The target is a bacterial protein containing a STAS domain, and its partner here is a designed minibinder of 94 residues.

Target sequence: MSHIERKDGVVTMKPGVDIVASQCVGLKKEFLEIINSGEKKISIDLSETEMIDSSGIGLLISIRNSLANNGGGEIELIHLSDDLRQLFKVMRLDNHFTIR

Starting binder: SNRLVELFPSILELIFDEFEEDGEDEDDLMSEEEKKNWVEDVAESLENNPDYNPKKIVKILKKLLGSPSEEHEDVFEEFREAIEELEEELEEEN

Predicted structure:
């Protein structure tokens, strides 16, 4: 179940599901609504996300590009599991997203 | 080890191709320079980090290839077979 919290100029969005092909269309719509509303700083809470596949990585790149095109900053990712931290390190996604 | 350094960048290029095919607007695309720099960054990191566990990296690659589009299904399957072959080689070395 997705959840959105707005605090201190940052929108924190928790997908609440794995970021895989079957979820990407819906998640993209939610993120675009946030970006189109004018928000400039987005944090993605991955505390309930266990898996991100190739489609999910493409979604994250698309959201990053959309935010940048709307004058926003980098996407922040928080509460990654150890498995996701290793995935992101190996793929060098830490060069493309801020990982906390 | 050397096969992993060659295989991972090739899989990244496949992922980028899948991403471009699914994207219909400009925001979904990566520039050719961005893709090249990313692939080079991954290859350099793998060569320069002797602490990477090859068996764990292979398992990560298998998970990444889990959901290709129909248009890339054959190419994804070729890489899946290459990854499985590498996984078997790593198990035999133990």
């Amino acid at each position: 179940m997705s959840h959105i919290e707005r605090k201190d100029g940052v929108v924190t969005m928790k997908p609440g599901v794995d970021i895989v092909a079957s979820q990407c269309v819906g998640l993209k719509k939610e993120f675009l609504e946030i970006i189109n509303s004018g928000e400039k700083k987005i944090s993605i809470d991955l505390s309930e996300t266990e898996m991100i596949d190739s489609s999910g990585i493409g979604l994250l790149i698309s959201i990053r590009n959309s935010l940048a095109n709307n004058g926003g900053g980098e996407i922040e990712l928080i509460h990654l599991s150890d498995d996701l931290r290793q995935l992101f390190k190996v793929m060098r996604l830490d060069n493309h997203f801020t990982i906390r | 080890s050397n096969r992993l350094v060659e295989l991972f960048p090739s899989i990244l290029e496949l992922i980028f191709d899948e991403f471009e095919e699914d994207g219909e607007d400009e925001d979904d695309l990566m520039s050719e320079e961005e893709k090249k720099n990313w692939v080079e960054d991954v290859a350099e990191s793998l060569e320069n980090n002797p602490d990477y566990n090859p068996k764990k990296i292979v398992k990560i690659l298998k998970k990444l290839l889990g959901s290709p589009s129909e248009e890339h299904e054959d190419v994804f399957e070729e890489f899946r077979e290459a990854i499985e072959e590498l996984e078997e080689e790593l198990e035999e070395e133990n």

The site is mostly helical. One stretch of the target, from Ser54 to Asn69, mixes small polar residues with isoleucines. Another, from Asp83 to His96, offers the hydrophobic Leu87, Val90 and Met91 alongside the charged Lys89 and Arg92. Every structure and every change in binding described here is computed, and none is measured. Replacements are always in the binder, and each candidate is compared with the working design, the best one found up to that point.

What does Gly23→Asp do, at a loop position with no lasting hold on the target?

Prediction: The candidate scores about level with the working design and is not kept. Asp23 forms a salt bridge with target Lys28, while binder Phe19 trades target Ser62 for Ile57. The bridge may add little because binder Asp28 already pairs with that lysine.

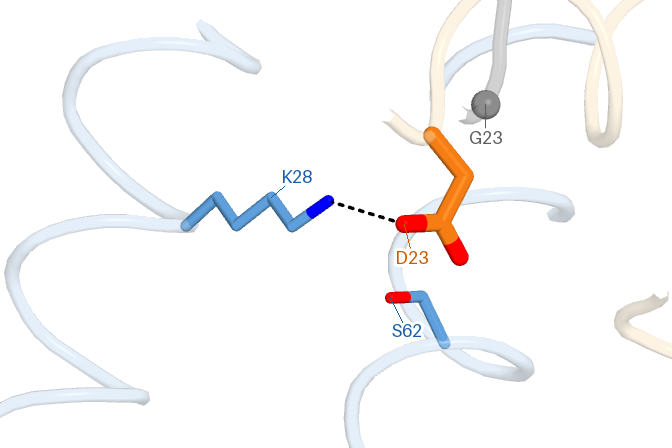
Gly23→Asp near target Lys28 and Ser62, with the old residue in gray, the new one in orange and the target's residues in blue. In every panel, a dashed line is a polar contact in that particular model; the text goes by what most predictions agree on, which may be fewer bonds.

How does Leu12→Gln/Glu34→Asn/Lys63→Arg fare? Leu12 rests against target Met91, Glu34 forms a salt bridge with target Arg64, and Lys63 grazes target Met51, Asp53 and Asp83.

Prediction: It scores far below the working design, and no reliable complex emerges. Losing a hydrophobic contact and a charge pair together is a plausible cause, though the three replacements cannot be judged separately.

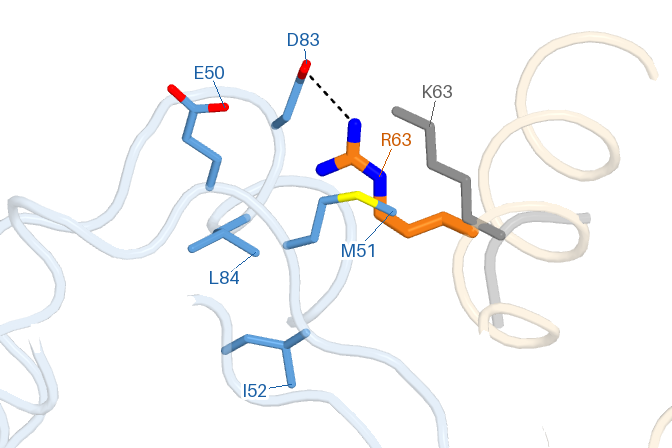
Lys63→Arg near target Met51, Ile52 and Asp83.

What follows from Asp41→Tyr/Tyr52→Glu/Leu64→Ile? Asp41 pairs with target Arg92 and hydrogen-bonds to Asn95, and Tyr52 lies against target Lys89. Leu64 contacts target Asp53 and Met91, and its backbone bonds to target Ser54.

Prediction: Binding is predicted to be severely impaired, with the binder's placement left uncertain. Tyrosine cannot supply the charge that suits Arg92, and isoleucine, which branches close to the backbone, may fit poorly where leucine sat.

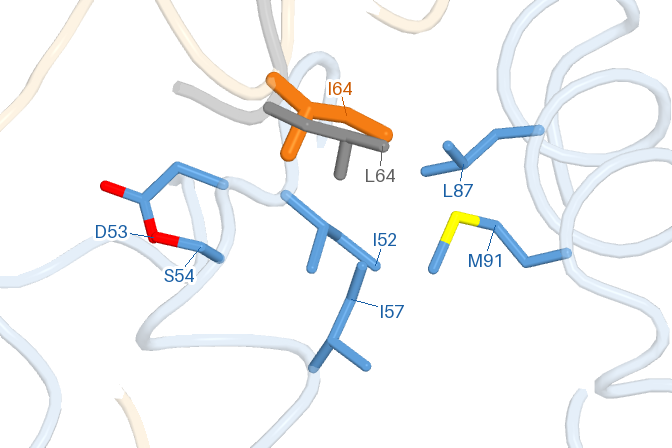
Leu64→Ile near target Asp53, Ser54 and Met91.

Where does Trp38→Asp/Lys63→Arg/Leu64→Gln lead? Trp38 nestles against target Ile61, Leu93 and His96 and hydrogen-bonds to the backbone of Met91. Binder Lys63 lightly touches the target around Asp53, and binder Leu64 meets target Asp53, Ser54 and Met91.

Prediction: The modelled interaction gets much weaker, and no arrangement of the chains is trustworthy. Two hydrophobic side chains become charged or polar, which probably leaves the target's oily surface poorly covered.

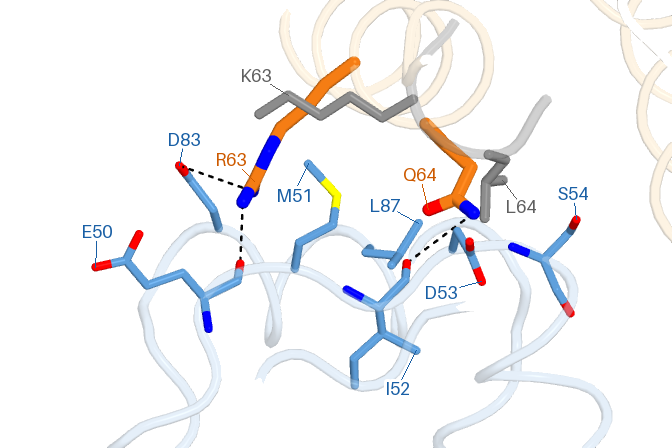
Leu64→Gln and Lys63→Arg near target Met51, Asp53, Ser54 and Leu87.

What about Phe19→Ile/Glu34→Lys/Val42→Asn? Phe19 covers target Gly58, Ile61 and Ser62, Glu34 pairs with target Arg64, and Val42 sits against target Met91 and Arg92.

Prediction: This is expected to be a far weaker binder, without a dependable docking position. Lysine would bring positive charge up to Arg64, isoleucine lacks the flat ring that lies over Gly58, and asparagine is a polar neighbor for Met91. Any of these could contribute.

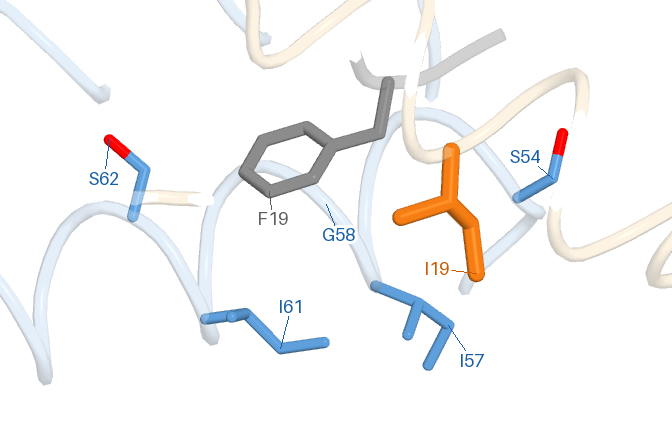
Phe19→Ile near target Gly58, Ile61 and Ser62.

Does Glu18→Gln matter, given that this first-helix glutamate makes no steady target contact?

Prediction: It scores above the working design and takes its place. Gln18 brushes target Ser54 and Ser55. Binder Asp27 and Lys63 settle against target Ser66 and Met51 respectively, while binder Tyr52 leaves target Lys89. A neutral amide can both donate and accept hydrogen bonds, and may suit the serines better than a carboxylate does.

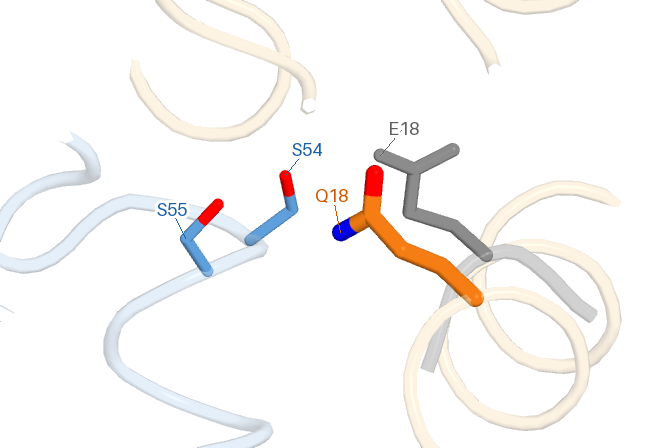
Glu18→Gln near target Ser54 and Ser55.

What comes of Asp27→Gly/Asp28→Ala/Glu73→Leu? In the binder's loop, Asp27 hydrogen-bonds to target Asn65, Ser66 and Asn69, while Asp28 pairs with target Lys28 and bonds to Ser62. Glu73 has no regular target partner.

Prediction: The modelled interaction gets weaker. None of the new residues holds the target, and binder Ile15, Phe16 and Phe19 lose contacts too. The aspartates probably secure the loop and help seat the first helix, although their effect is not isolated.

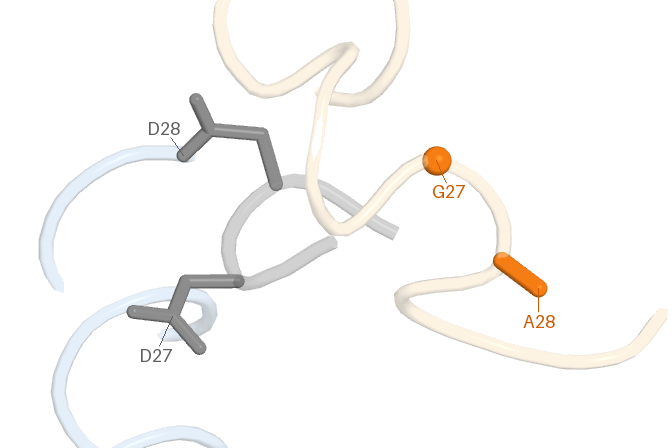
Asp27→Gly and Asp28→Ala, with the old binder laid onto the new pose and no target residue near enough to draw.

How does the loop respond to Leu29→Phe, where leucine bonds to target Asn65 through its backbone?

Prediction: The candidate scores below the working design. Phe29 keeps that bond and reaches target Ile61, but binder Phe16 loses Ile61 and binder Asp27 loses its bonds to target Asn65 and Asn69. The ring seems to gain its contact by displacing others.

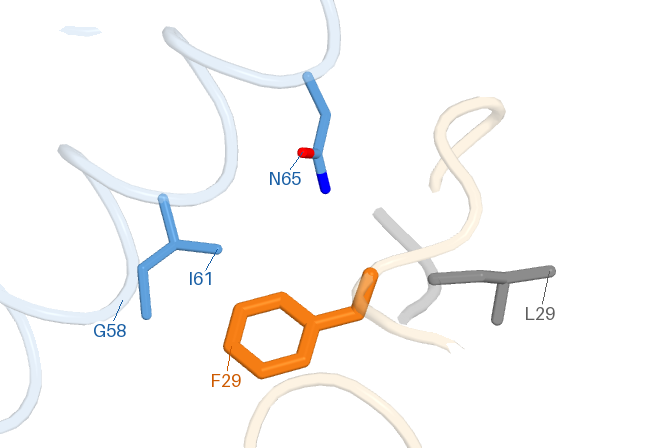
Leu29→Phe near target Gly58, Ile61 and Asn65.

What is the effect of Phe8→Ala/Ile83→Val/Leu86→Ala? Phe8 leans on target Val90 and Met91, while Ile83 and Leu86, in the binder's fourth helix, make no persistent target contact.

Prediction: The candidate is expected to be a much stronger binder and becomes the working design. Ala8 only skims target Met91, which binder Leu12 now presses against, and binder Ile57 loses target Val90. Positions 83 and 86 stay off the interface. Smaller side chains may let the helices settle differently, but the contacts do not explain so large a gain, and no single replacement can be credited.

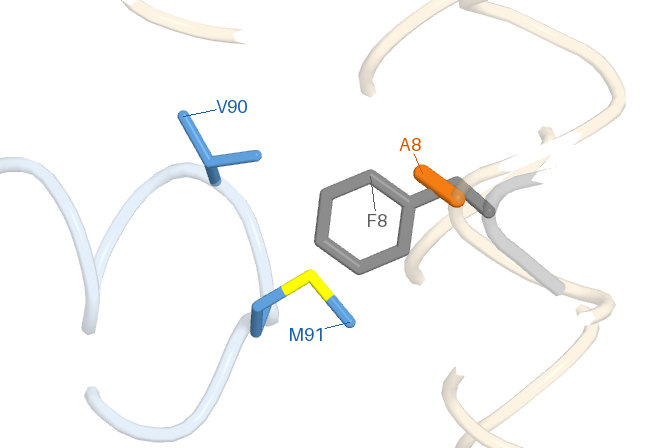
Phe8→Ala near target Val90 and Met91.

How does Phe16→Met/Asp27→Glu/Glu34→Met compare? Phe16 touches target Ile61, Asp27 bonds to target Asn65, Ser66 and Asn69, and Glu34 pairs with target Arg64.

Prediction: It scores far below the working design. Met16 has no stable contact, and Glu27 and Met34 merely graze target Asn69 and Arg64 respectively. Despite some new contacts elsewhere, binder Phe19 slips off target Ile61 and Ser62, and binder Asp28 loses its salt bridge. Glutamate keeps the charge at position 27, so side-chain length may matter there too.

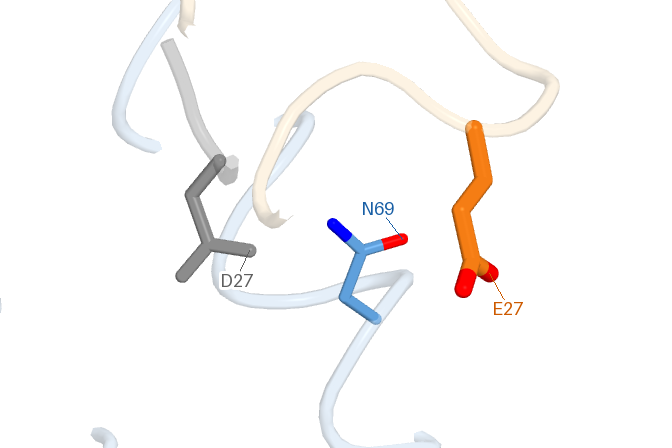
Asp27→Glu near target Asn69, with the old binder laid onto the new pose.

What happens with Gln18→Met/Phe19→Trp/Leu29→Trp? Gln18 now hydrogen-bonds to target Ser54, Phe19 covers target Gly58, Ile61 and Ser62, and the Leu29 backbone bonds to target Asn65.

Prediction: The set is predicted to impair binding. Met18 touches Ser54 without the hydrogen bond, Trp19 exchanges Ile61 for target Leu59, and Trp29 adds Ile61. Binder Asp27 loses target Asn69, and binder Asp28 loses target Lys28 and Ser62. As with Phe29, added bulk may unsettle the loop.

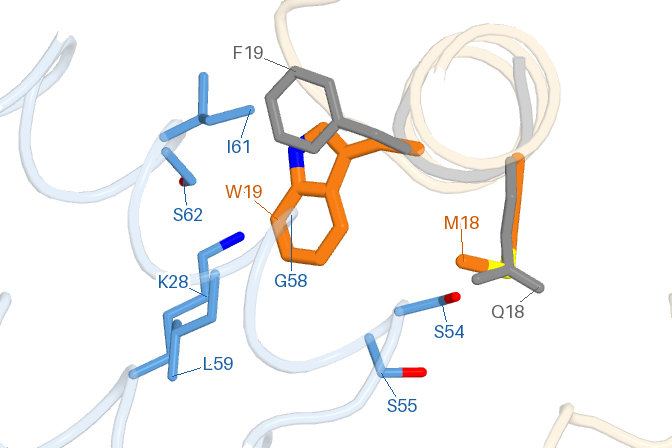
Phe19→Trp and Gln18→Met near target Ser54, Gly58, Leu59, Ile61 and Ser62.

What does Tyr52→Val change, when this loop tyrosine currently has no steady target partner?

Prediction: The modelled interaction stays about the same, and tyrosine remains. Valine finds no partner either, so the ring appears to contribute little.

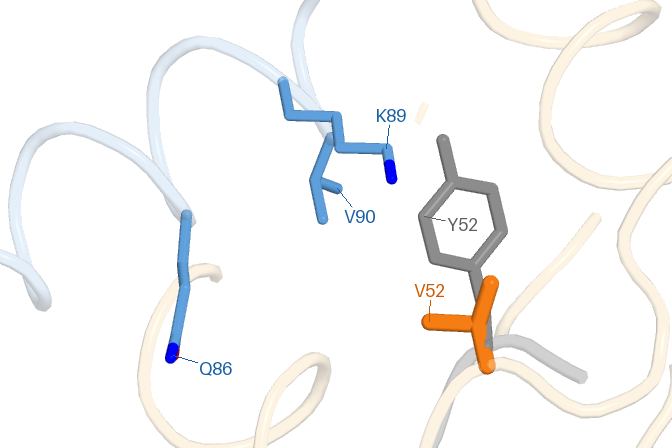
Tyr52→Val near target Gln86, Lys89 and Val90.

What results from Ile11→Val/Asp51→Glu/Ser67→Asn? Ile11 and Asp51 lack lasting target contacts, and Ser67, in a loop, just reaches target Ala21, Asp53, Ser54 and Ser55.

Prediction: The set is predicted to improve binding and is carried forward. Asn67 hydrogen-bonds to target Asp53, although binder Leu64 loses its backbone-to-backbone bond with target Ser54. Val11 and Glu51 gain no contacts. The longer amide reaching the carboxylate is a likely reason, but it is not tested alone.

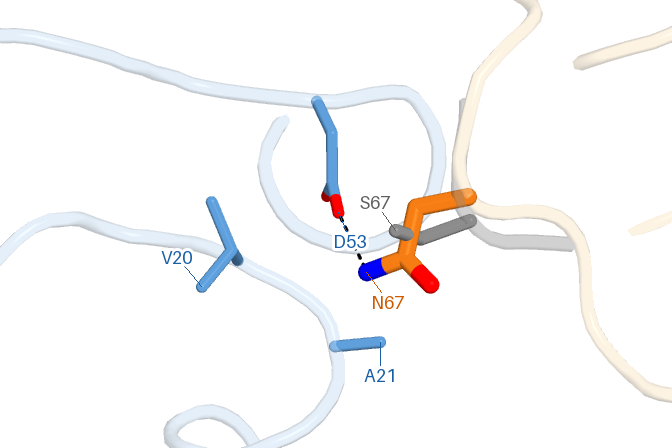
Ser67→Asn near target Val20, Ala21 and Asp53.

Does Ala82→Glu, at a fourth-helix position clear of the target, make a difference?

Prediction: The score is essentially unchanged, so alanine stays. Glu82 also lies away from the target, presumably too far for its charge to count.

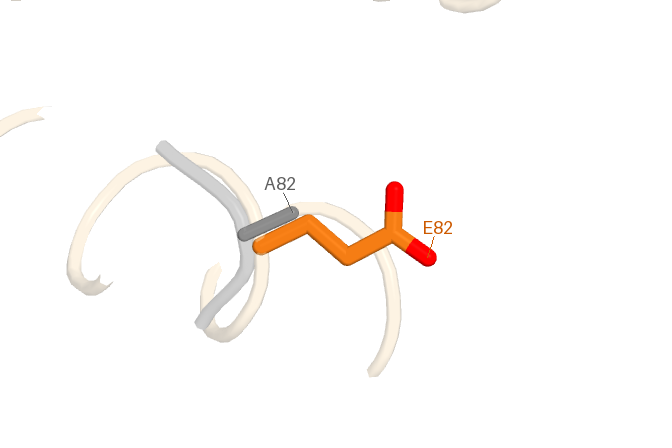
Ala82→Glu, with no target residue near enough to draw.

Where does Leu29→Thr/Trp38→His/Asp41→Tyr leave the design? The Leu29 backbone bonds to target Asn65. Trp38 contacts target Ile61, Leu93, His96 and Phe97 and bonds to the Met91 backbone, while Asp41 engages target Arg92 and Asn95.

Prediction: The modelled interaction gets far weaker, and the binder cannot be placed with confidence. Histidine offers much less hydrophobic surface than tryptophan, and tyrosine again removes the charge facing Arg92. Both probably cost something.

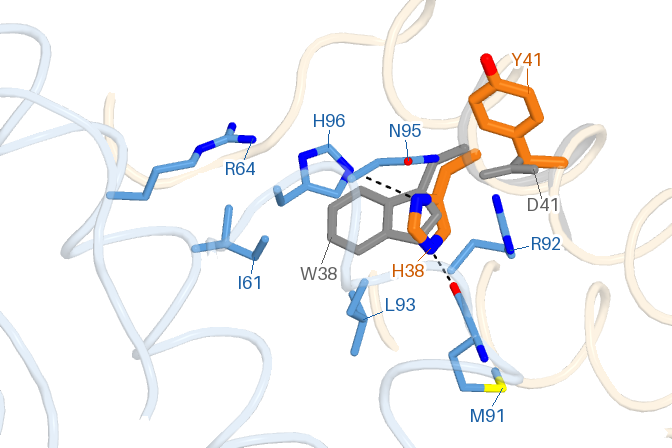
Trp38→His and Asp41→Tyr near target Ile61, Met91, Arg92, Asn95 and His96.

And Tyr52→Ile, now that the tyrosine again lies against target Lys89?

Prediction: The candidate scores on a par with the working design and is not adopted. Ile52 makes only glancing contact with target Val90. Together with the valine result, this suggests the Lys89 contact is dispensable.

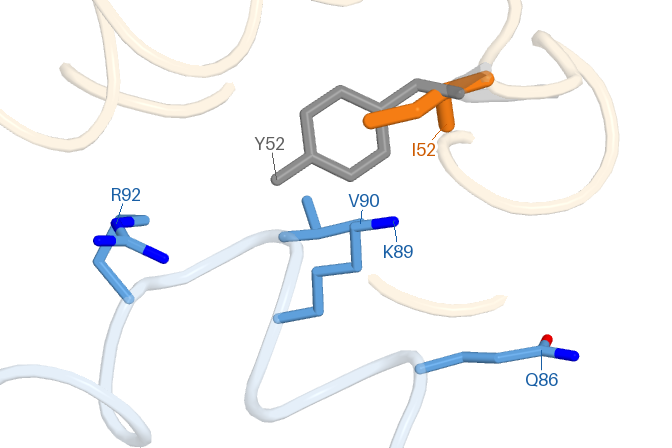
Tyr52→Ile near target Gln86, Lys89 and Val90.

What does Glu34→Pro/Val42→Arg/Leu61→Phe bring? Glu34 pairs with target Arg64, Val42 sits against target Met91 and Arg92, and Leu61 brushes target Met91.

Prediction: A much weaker binder is expected, with no credible bound position. Proline removes the salt bridge and may distort the second helix, arginine would set a long positive side chain beside Arg92, and phenylalanine could add crowding.

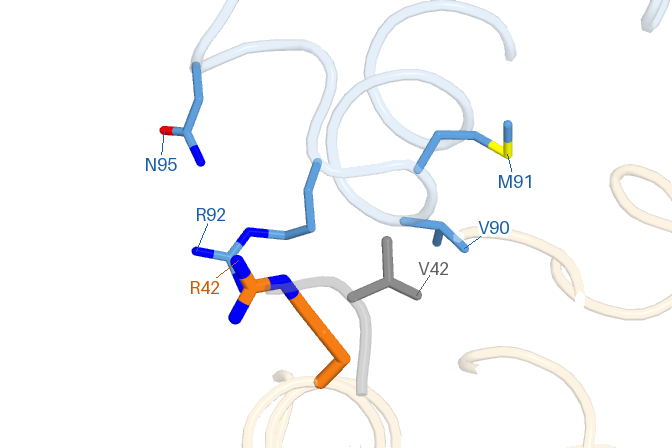
Val42→Arg near target Val90, Met91, Arg92 and Asn95.

How does Pro68→Leu fare, at a loop position without a steady target contact?

Prediction: It scores far below the working design. Leu68 reaches target Ser54, but binder Phe76 loses that same residue. This exchange hardly explains the size of the drop; proline's rigid ring may be shaping the loop beside binder Asn67.

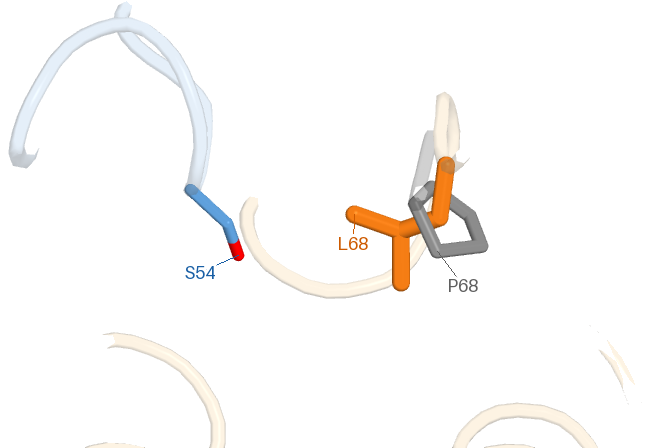
Pro68→Leu near target Ser54.

The best design overall carries Phe8→Ala/Ile11→Val/Glu18→Gln/Asp51→Glu/Ser67→Asn/Ile83→Val/Leu86→Ala. It scores far above the starting binder, and its interface is predicted with confidence.

Final binder: SNRLVELAPSVLELIFDQFEEDGEDEDDLMSEEEKKNWVEDVAESLENNPEYNPKKIVKILKKLLGNPSEEHEDVFEEFREAVEEAEEELEEEN

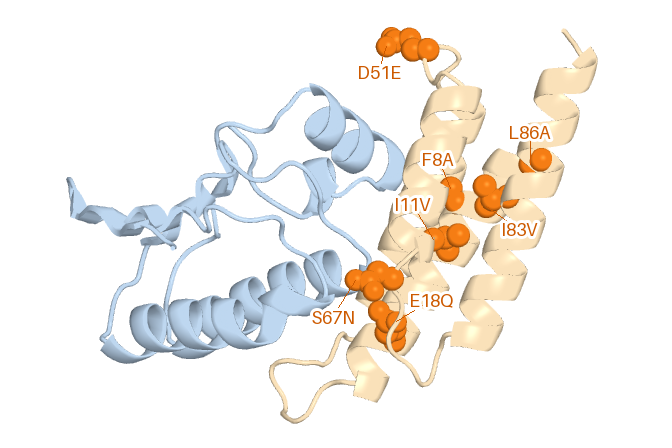
The whole final complex, with the target in pale blue, the binder in pale orange and the side chains that differ from the start as orange spheres.

The predictions favor a hydrophobic center with well-matched polar partners around it. Binder Trp38 supplies a large ring for target Ile61, Leu93, His96 and Phe97, and binder Phe16 and Phe19 cover the helix around target Ile61. Aliphatic side chains at binder positions 12, 42, 60 and 64 meet target Val90 or Met91. Around these, binder Asp28, Glu34 and Asp41 answer target Lys28, Arg64 and Arg92, and the short binder Asp27 bonds to target Ser66 and Asn69. Neutral amides at binder positions 18 and 67 suit target Ser54 and Asp53. Most of these preferences are inferred from contacts and from replacements made in groups.

The predictions also favor keeping binder Pro68 and the smaller side chains at binder positions 8, 83 and 86, while binder positions 23, 52 and 82 tolerate the single replacements tried. They argue against aromatic bulk at binder position 29, polar residues in the hydrophobic center, and positive charge facing the target's arginines. A new contact is worth judging by what it displaces.